The target is a cyclic nucleotide-binding domain-containing protein from Actinomycetota.

Target sequence: MADRRTSALGKVPLFAGLSQRQLKRLTQGTLDYEFPQGKRLVEQGQRGDTLFVLLEGSARVVRGGRTVARIGPGEYFGEVAVLDRRPRSASVVADTPVRCLVLHRDDVKKMISEEPATALAMLANLASRLRGD

Starting nanobody, numbered sequentially along the chain: QVQLVESGGGLVQAGGSLRLSCAASGFTFSFNTMGWYRQAPGKEREFVAAIGHTGVSAYYADSVKGRFTISRDNAKNTVYLQMNSLKPEDTAVYYCAVSLAGYIPLTDEYAYWGQGTQVTVSS

All structures and effects on binding described here are computed predictions, not measurements.

## Candidate 1

With F31L+I104T+L106P, the binder is predicted to hold the target far more loosely than the starting design does. Before the swaps, its F31 in CDR1 rests on target P13 and A16, while its I104 and L106 in CDR3 form backbone hydrogen bonds with target strand residues R70 and V68. The variant cannot be placed reliably. Proline, which lacks a backbone NH, may disrupt the strand pairing, but any of the swaps could be responsible. The starting design stays.

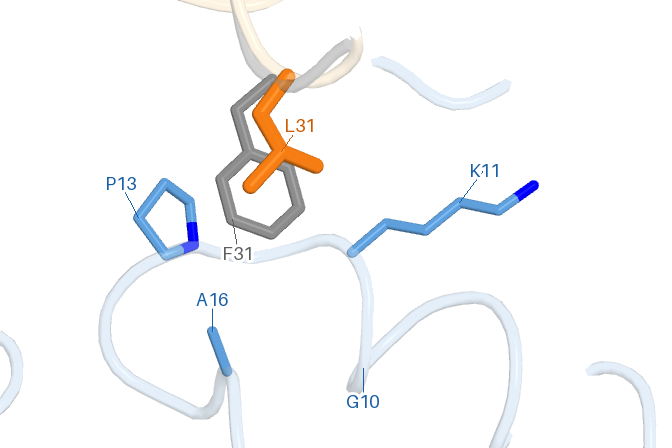
F31L overlaid on the earlier pose near target K11, P13 and A16, with the old side chain gray, the new one orange and target residues blue. Here and below, any dashes link polar atoms that lie close in one sampled model; some don't hold up in repeat predictions, and the text doesn't count them.

## Candidate 2

The F27M variant is expected to bind about as well as the starting design. Binder F27 only grazes D133 at the target's C-terminus, and methionine finds no lasting contact. Exchanging hydrophobic side chains at this edge seems to matter little, and the swap is not kept.

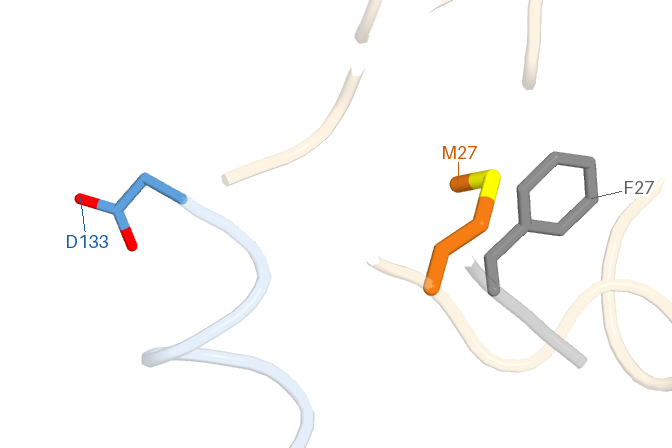
F27M beside target D133.

## Candidate 3

For F31I+I104L+P105T, predicted affinity declines sharply. The swaps remove the binder's ring from target P13 and A16, reshape the residue paired with target R70, and replace a proline that skims target V68 and A69. No dependable pose emerges. Losing proline may loosen CDR3, though its effect cannot be separated from the others. All are discarded.

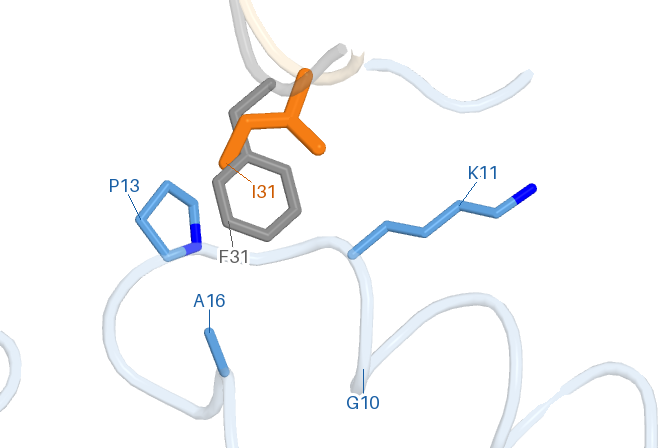
F31I overlaid on the earlier pose near target K11, P13 and A16.

## Candidate 4

Following L106D, the target is expected to be bound far more weakly. Binder L106 lies against target V68, A69 and R70, whereas the aspartate variant has no convincing placement. Although an arginine is nearby, this spot probably needs nonpolar packing, and a short charged side chain is costly to pull out of water. Leucine stays.

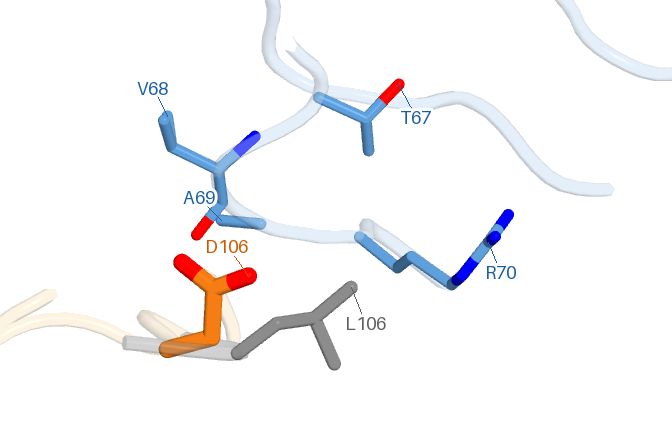
L106D beside target T67, V68, A69 and R70.

## Candidate 5

The computed call for H53T is weakened binding. Binder H53, in CDR2, hydrogen-bonds to the backbone of target G74. With threonine, the pose becomes uncertain. Threonine can also form hydrogen bonds, but it may be too short to reach the same partner. The starting design remains the best design so far.

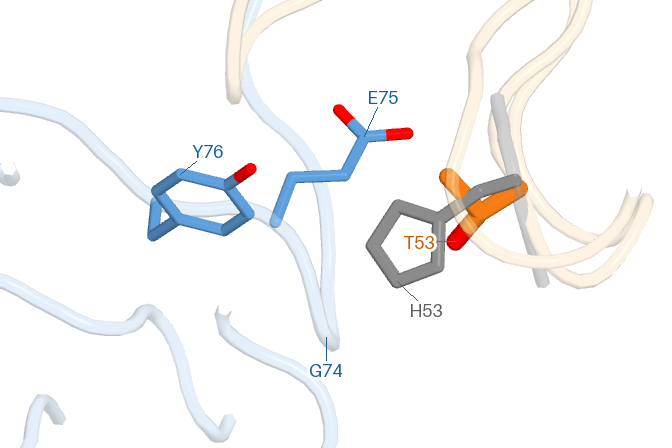
H53T overlaid on the earlier pose near target G74, E75 and Y76.

## Candidate 6

With L106I, the prediction is that the binder may well bind more avidly. Isoleucine preserves the backbone hydrogen bond to target V68, while its packing shifts from target V68, A69 and R70 to T67 and V68. It remains hydrophobic, and its branch close to the backbone favors an extended conformation, which plausibly suits pairing with a strand. L106I is carried forward.

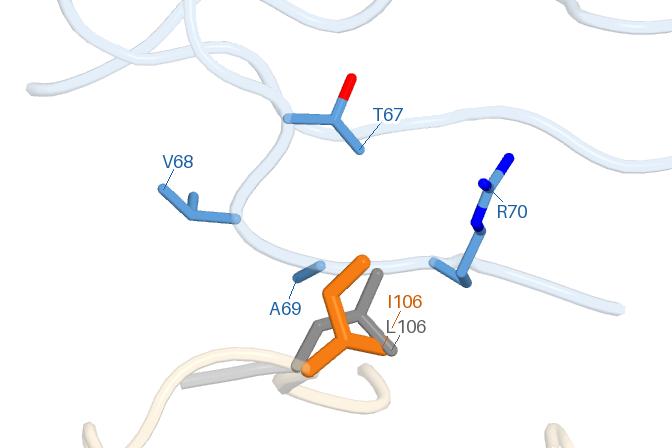
L106I beside target T67, V68, A69 and R70.

## Candidate 7

Adding N32K is predicted to loosen binding relative to the best design so far. Binder N32, in CDR1, has no persistent partner, while lysine reaches the backbone of target D133. However, a backbone hydrogen bond between binder F27 and target G132, present in the L106I design, disappears. The new bond may not repay that loss, so it is worth checking a swap's neighbors too. This candidate is set aside.

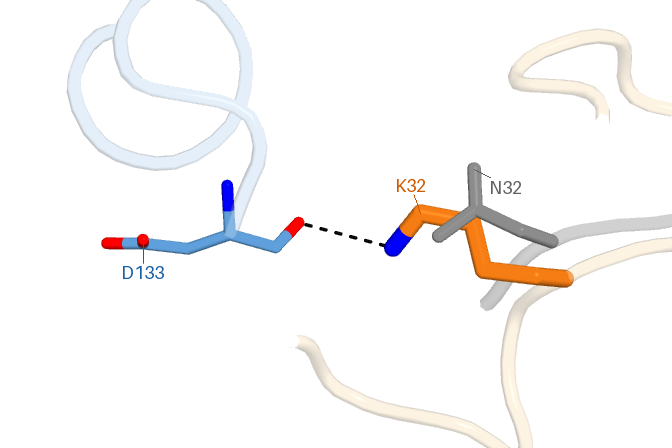
N32K beside target D133.

## Candidate 8

The F27M+N32K+L100Y variant probably binds better, according to the prediction. Binder M27 rests on target D133, giving up the contacts F27 had with target G132, and binder K32 again bonds to the D133 backbone. In CDR3, the backbone of L100 had bonded to target R129; Y100 instead lies against target G132 and hydrogen-bonds to its backbone. Elsewhere, binder F31 and H53 gain contacts with target K11, and binder T54 with target G74.

Tyrosine's long, polar-tipped side chain may help hold the target's tail. L100Y is never tried alone, however, so the gain belongs to the combination, which is carried forward whole.

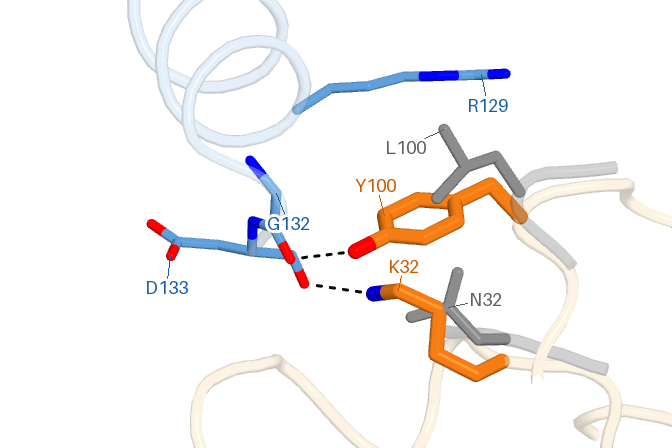
L100Y and N32K near target R129, G132 and D133.

## Candidate 9

For S57Y, modelled affinity improves. The small serine in CDR2 only brushes target G72, P73 and E75. Tyrosine spreads across those residues and reaches target S58, R70 and I71 as well. Binder H53 and I104 lose their packing against target E75, and binder Y103 loses target V61, but covering this underused surface with a broad ring appears to outweigh that. S57Y joins the best design so far.

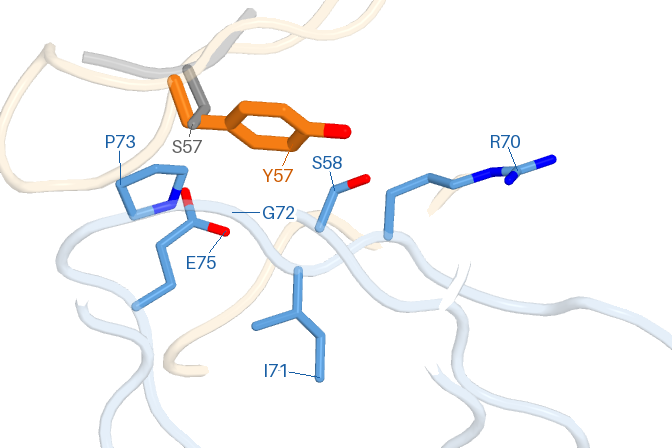
S57Y with target S58, R70, I71, G72, P73 and E75.

## Candidate 10

Following F31L+G52D+Y103I, binding is expected to be far worse. Beforehand, binder F31 sits on target P13 and A16, binder G52 lies at the fringe of target E75, and binder Y103 nestles against target A69, I71 and F77. The variant yields no trustworthy pose. Removing aromatic rings and putting an acid near a glutamate are both plausible causes, but neither is isolated. None of the swaps is kept.

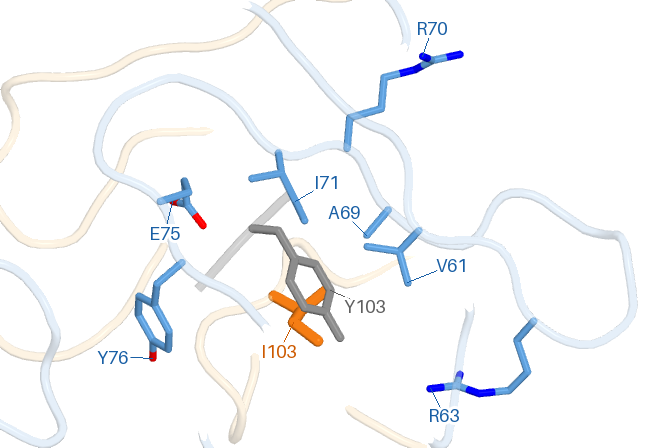
Y103I among target residues including V61, A69, I71 and Y76.

## Candidate 11

The computed call for Y57H is essentially unchanged binding. Histidine still lies against target R70, I71, G72 and E75, trading contact with target S58 and P73 for hydrogen bonds to E75 and the G72 backbone. Binder H53 regains target E75, while binder T28 loses a bond to the backbone of target D133. These changes seem to balance, suggesting that either ring can cover the patch. Y57 stays.

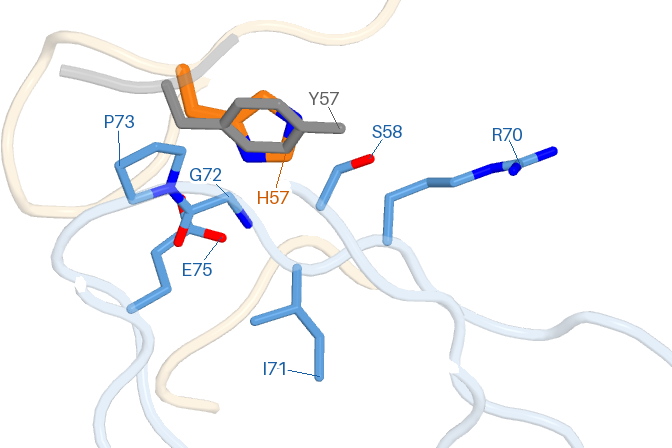
Y57H with target S58, R70, I71, G72, P73 and E75.

## Candidate 12

With T54Y, the modelled binder may well bind far less avidly. In CDR2, T54 fits against target K11 and G74, and tyrosine retains only K11. Although binder H53 gains contact with target E75, binder Y57 slips off target R70, and hydrogen bonds from binder T28 and Y100 to the target's tail are lost. Such scattered losses suggest that the bulky ring nudges the whole binder out of position. Threonine is retained.

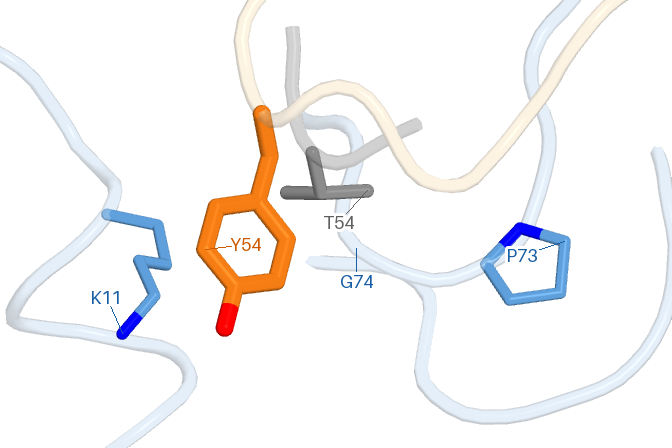
T54Y near target K11, P73 and G74.

## Candidate 13

M27N is predicted to make binding much looser. In the best design so far, binder M27 makes only glancing contact with target G132 and D133, yet the asparagine variant has no reliable pose. The contacts do not explain so large a drop. Since phenylalanine and methionine performed alike earlier, a hydrophobic residue here may support the shape of CDR1 itself. M27 stays.

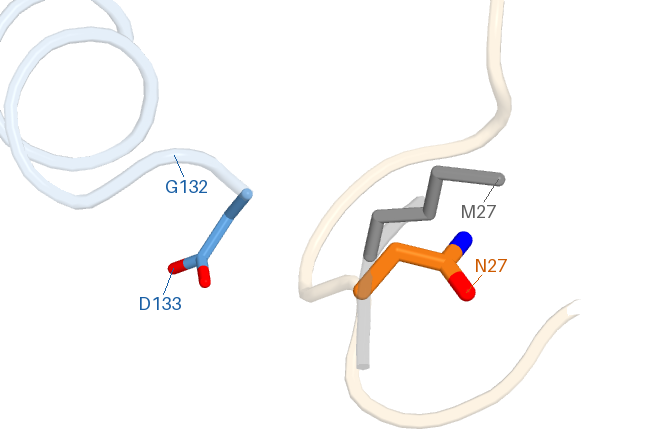
M27N overlaid on the earlier pose near target G132 and D133.

## Candidate 14

The Y59K variant is expected to bind far worse. Binder Y59, in CDR2, both leans on target R70 and hydrogen-bonds to it, and with lysine the complex cannot be modelled convincingly. An aromatic ring is a good partner for arginine's flat, positively charged group, whereas lysine removes that surface and probably adds repulsion. The swap is dropped.

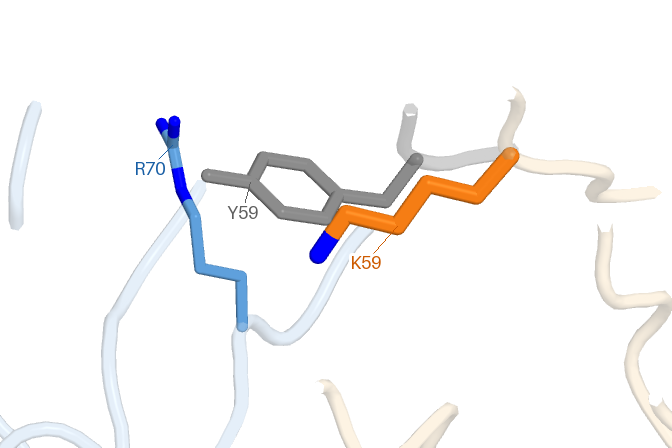
Y59K beside target R70.

## Candidate 15

For F31H+V56I+I106L, predicted affinity holds steady. Binder H31 keeps target P13 but loses A16, while binder I56 settles against target P73, which valine hardly reached. Binder L106 resumes its original packing along target V68, A69 and R70, with the backbone bond intact. Because isoleucine was favored at 106 earlier, a gain elsewhere may be masking a loss, though this candidate cannot establish that. It is not adopted.

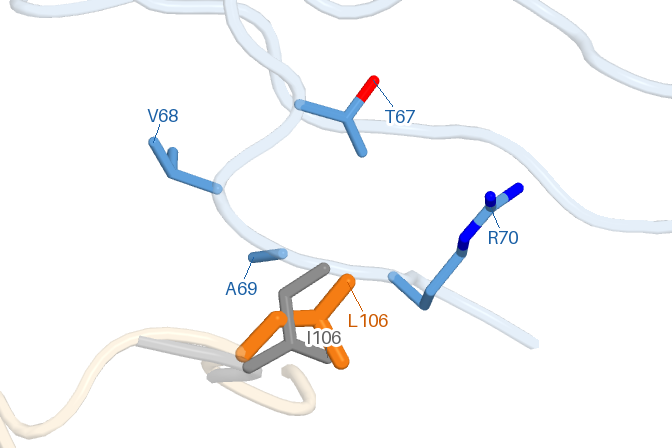
I106L beside target T67, V68, A69 and R70.

## Candidate 16

Following I104E, the target is predicted to be held far more weakly. Binder I104 pairs with target R70 through its backbone, and the glutamate variant finds no clear pose. In principle, glutamate could make the same bond, so the side chain is the likely problem. It may support the extended loop less well or be repelled by nearby target E75. Isoleucine stays.

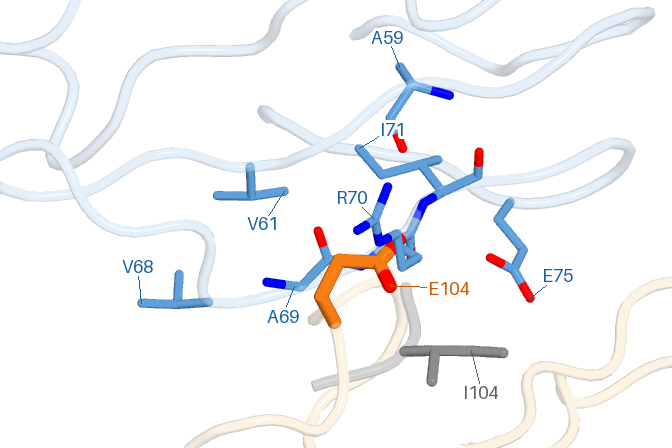
I104E overlaid on the earlier pose near target A69, R70, I71 and E75.

## Candidate 17

The computed call for Y59F is binding on a par with the best design so far. Phenylalanine loses the hydrogen bond to target R70 but still rests against it. Taken with the lysine result, this suggests that the ring matters more than the hydroxyl. With no gain from the swap, Y59 is retained.

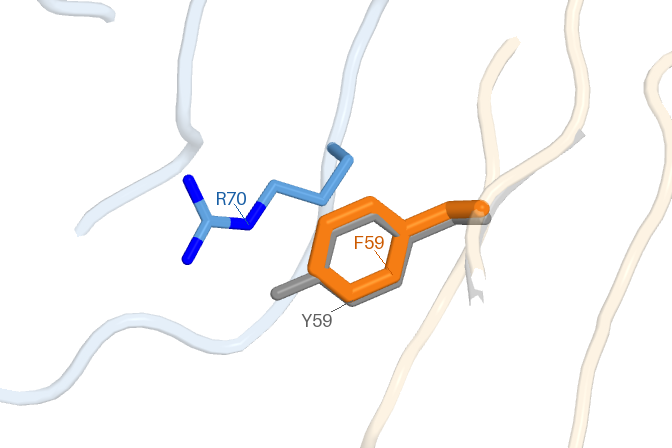
Y59F beside target R70.

## Candidate 18

With M27F+T33H+I104T, the binder is predicted to bind much less avidly. Before the swaps, binder M27 skims the target's tail, binder T33 has no stable target contact, and binder I104 pairs with target R70. The variant's placement is too uncertain to read new contacts. Every candidate that changes I104 fares badly, making I104T a suspect, but the CDR1 swaps could contribute. None is kept.

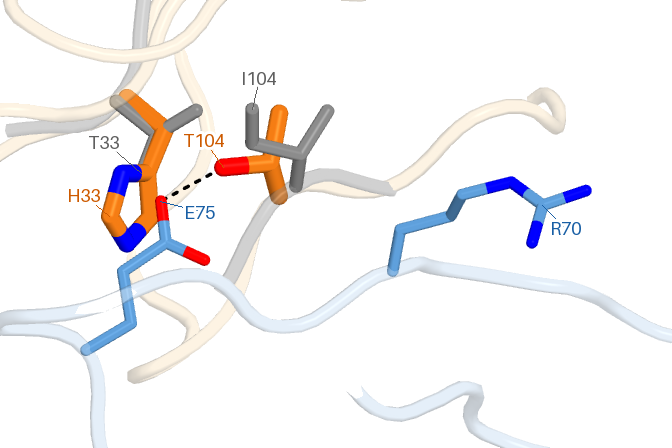
I104T and T33H with target R70 and E75.

## The resulting design

The overall best is candidate 9, which carries F27M+N32K+S57Y+L100Y+L106I. It is predicted to bind far better than the starting design, and its interface is modelled with confidence.

Final sequence: QVQLVESGGGLVQAGGSLRLSCAASGMTFSFKTMGWYRQAPGKEREFVAAIGHTGVYAYYADSVKGRFTISRDNAKNTVYLQMNSLKPEDTAVYYCAVSYAGYIPITDEYAYWGQGTQVTVSS

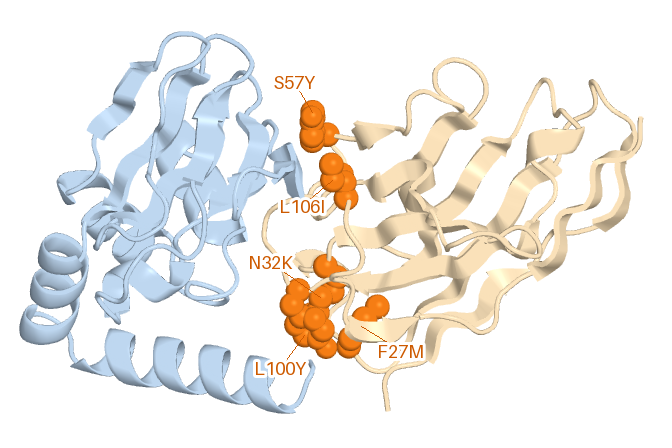
The final complex, with the target pale blue, the binder pale orange and the side chains that differ from the start as orange spheres.

## What this target wants

The predictions favor a CDR3 that pairs with the target's strands, through backbone bonds from binder G102, I104 and I106 to target Y76, R70 and V68, respectively. Isoleucine is the preferred side chain among those tried at 104 and 106. Binder Y103 covers target A69, I71 and F77, binder T107 touches target V68, and binder E109 forms a salt bridge with target R63, although none of these is tested alone.

In CDR2, the predictions favor rings: tyrosine or histidine at 57 over the target surface around G72, and tyrosine or phenylalanine at 59 against target R70. They also prefer histidine at binder position 53 and a compact threonine at 54.

Toward the edges, the favored binder has a hydrophobic residue at 27 and a ring at 31 against target P13. Its T28, K32 and Y100 hydrogen-bond to the backbone of target G132 and D133, with K32 favored only in the company of M27 and Y100.

The predictions argue against acidic residues at binder positions 104 and 106, lysine at 59, a bulky ring at 54, threonine at 53 and asparagine at 27. Adding or removing proline in the strand-pairing stretch of CDR3 also looks risky, though that evidence comes only from combined swaps.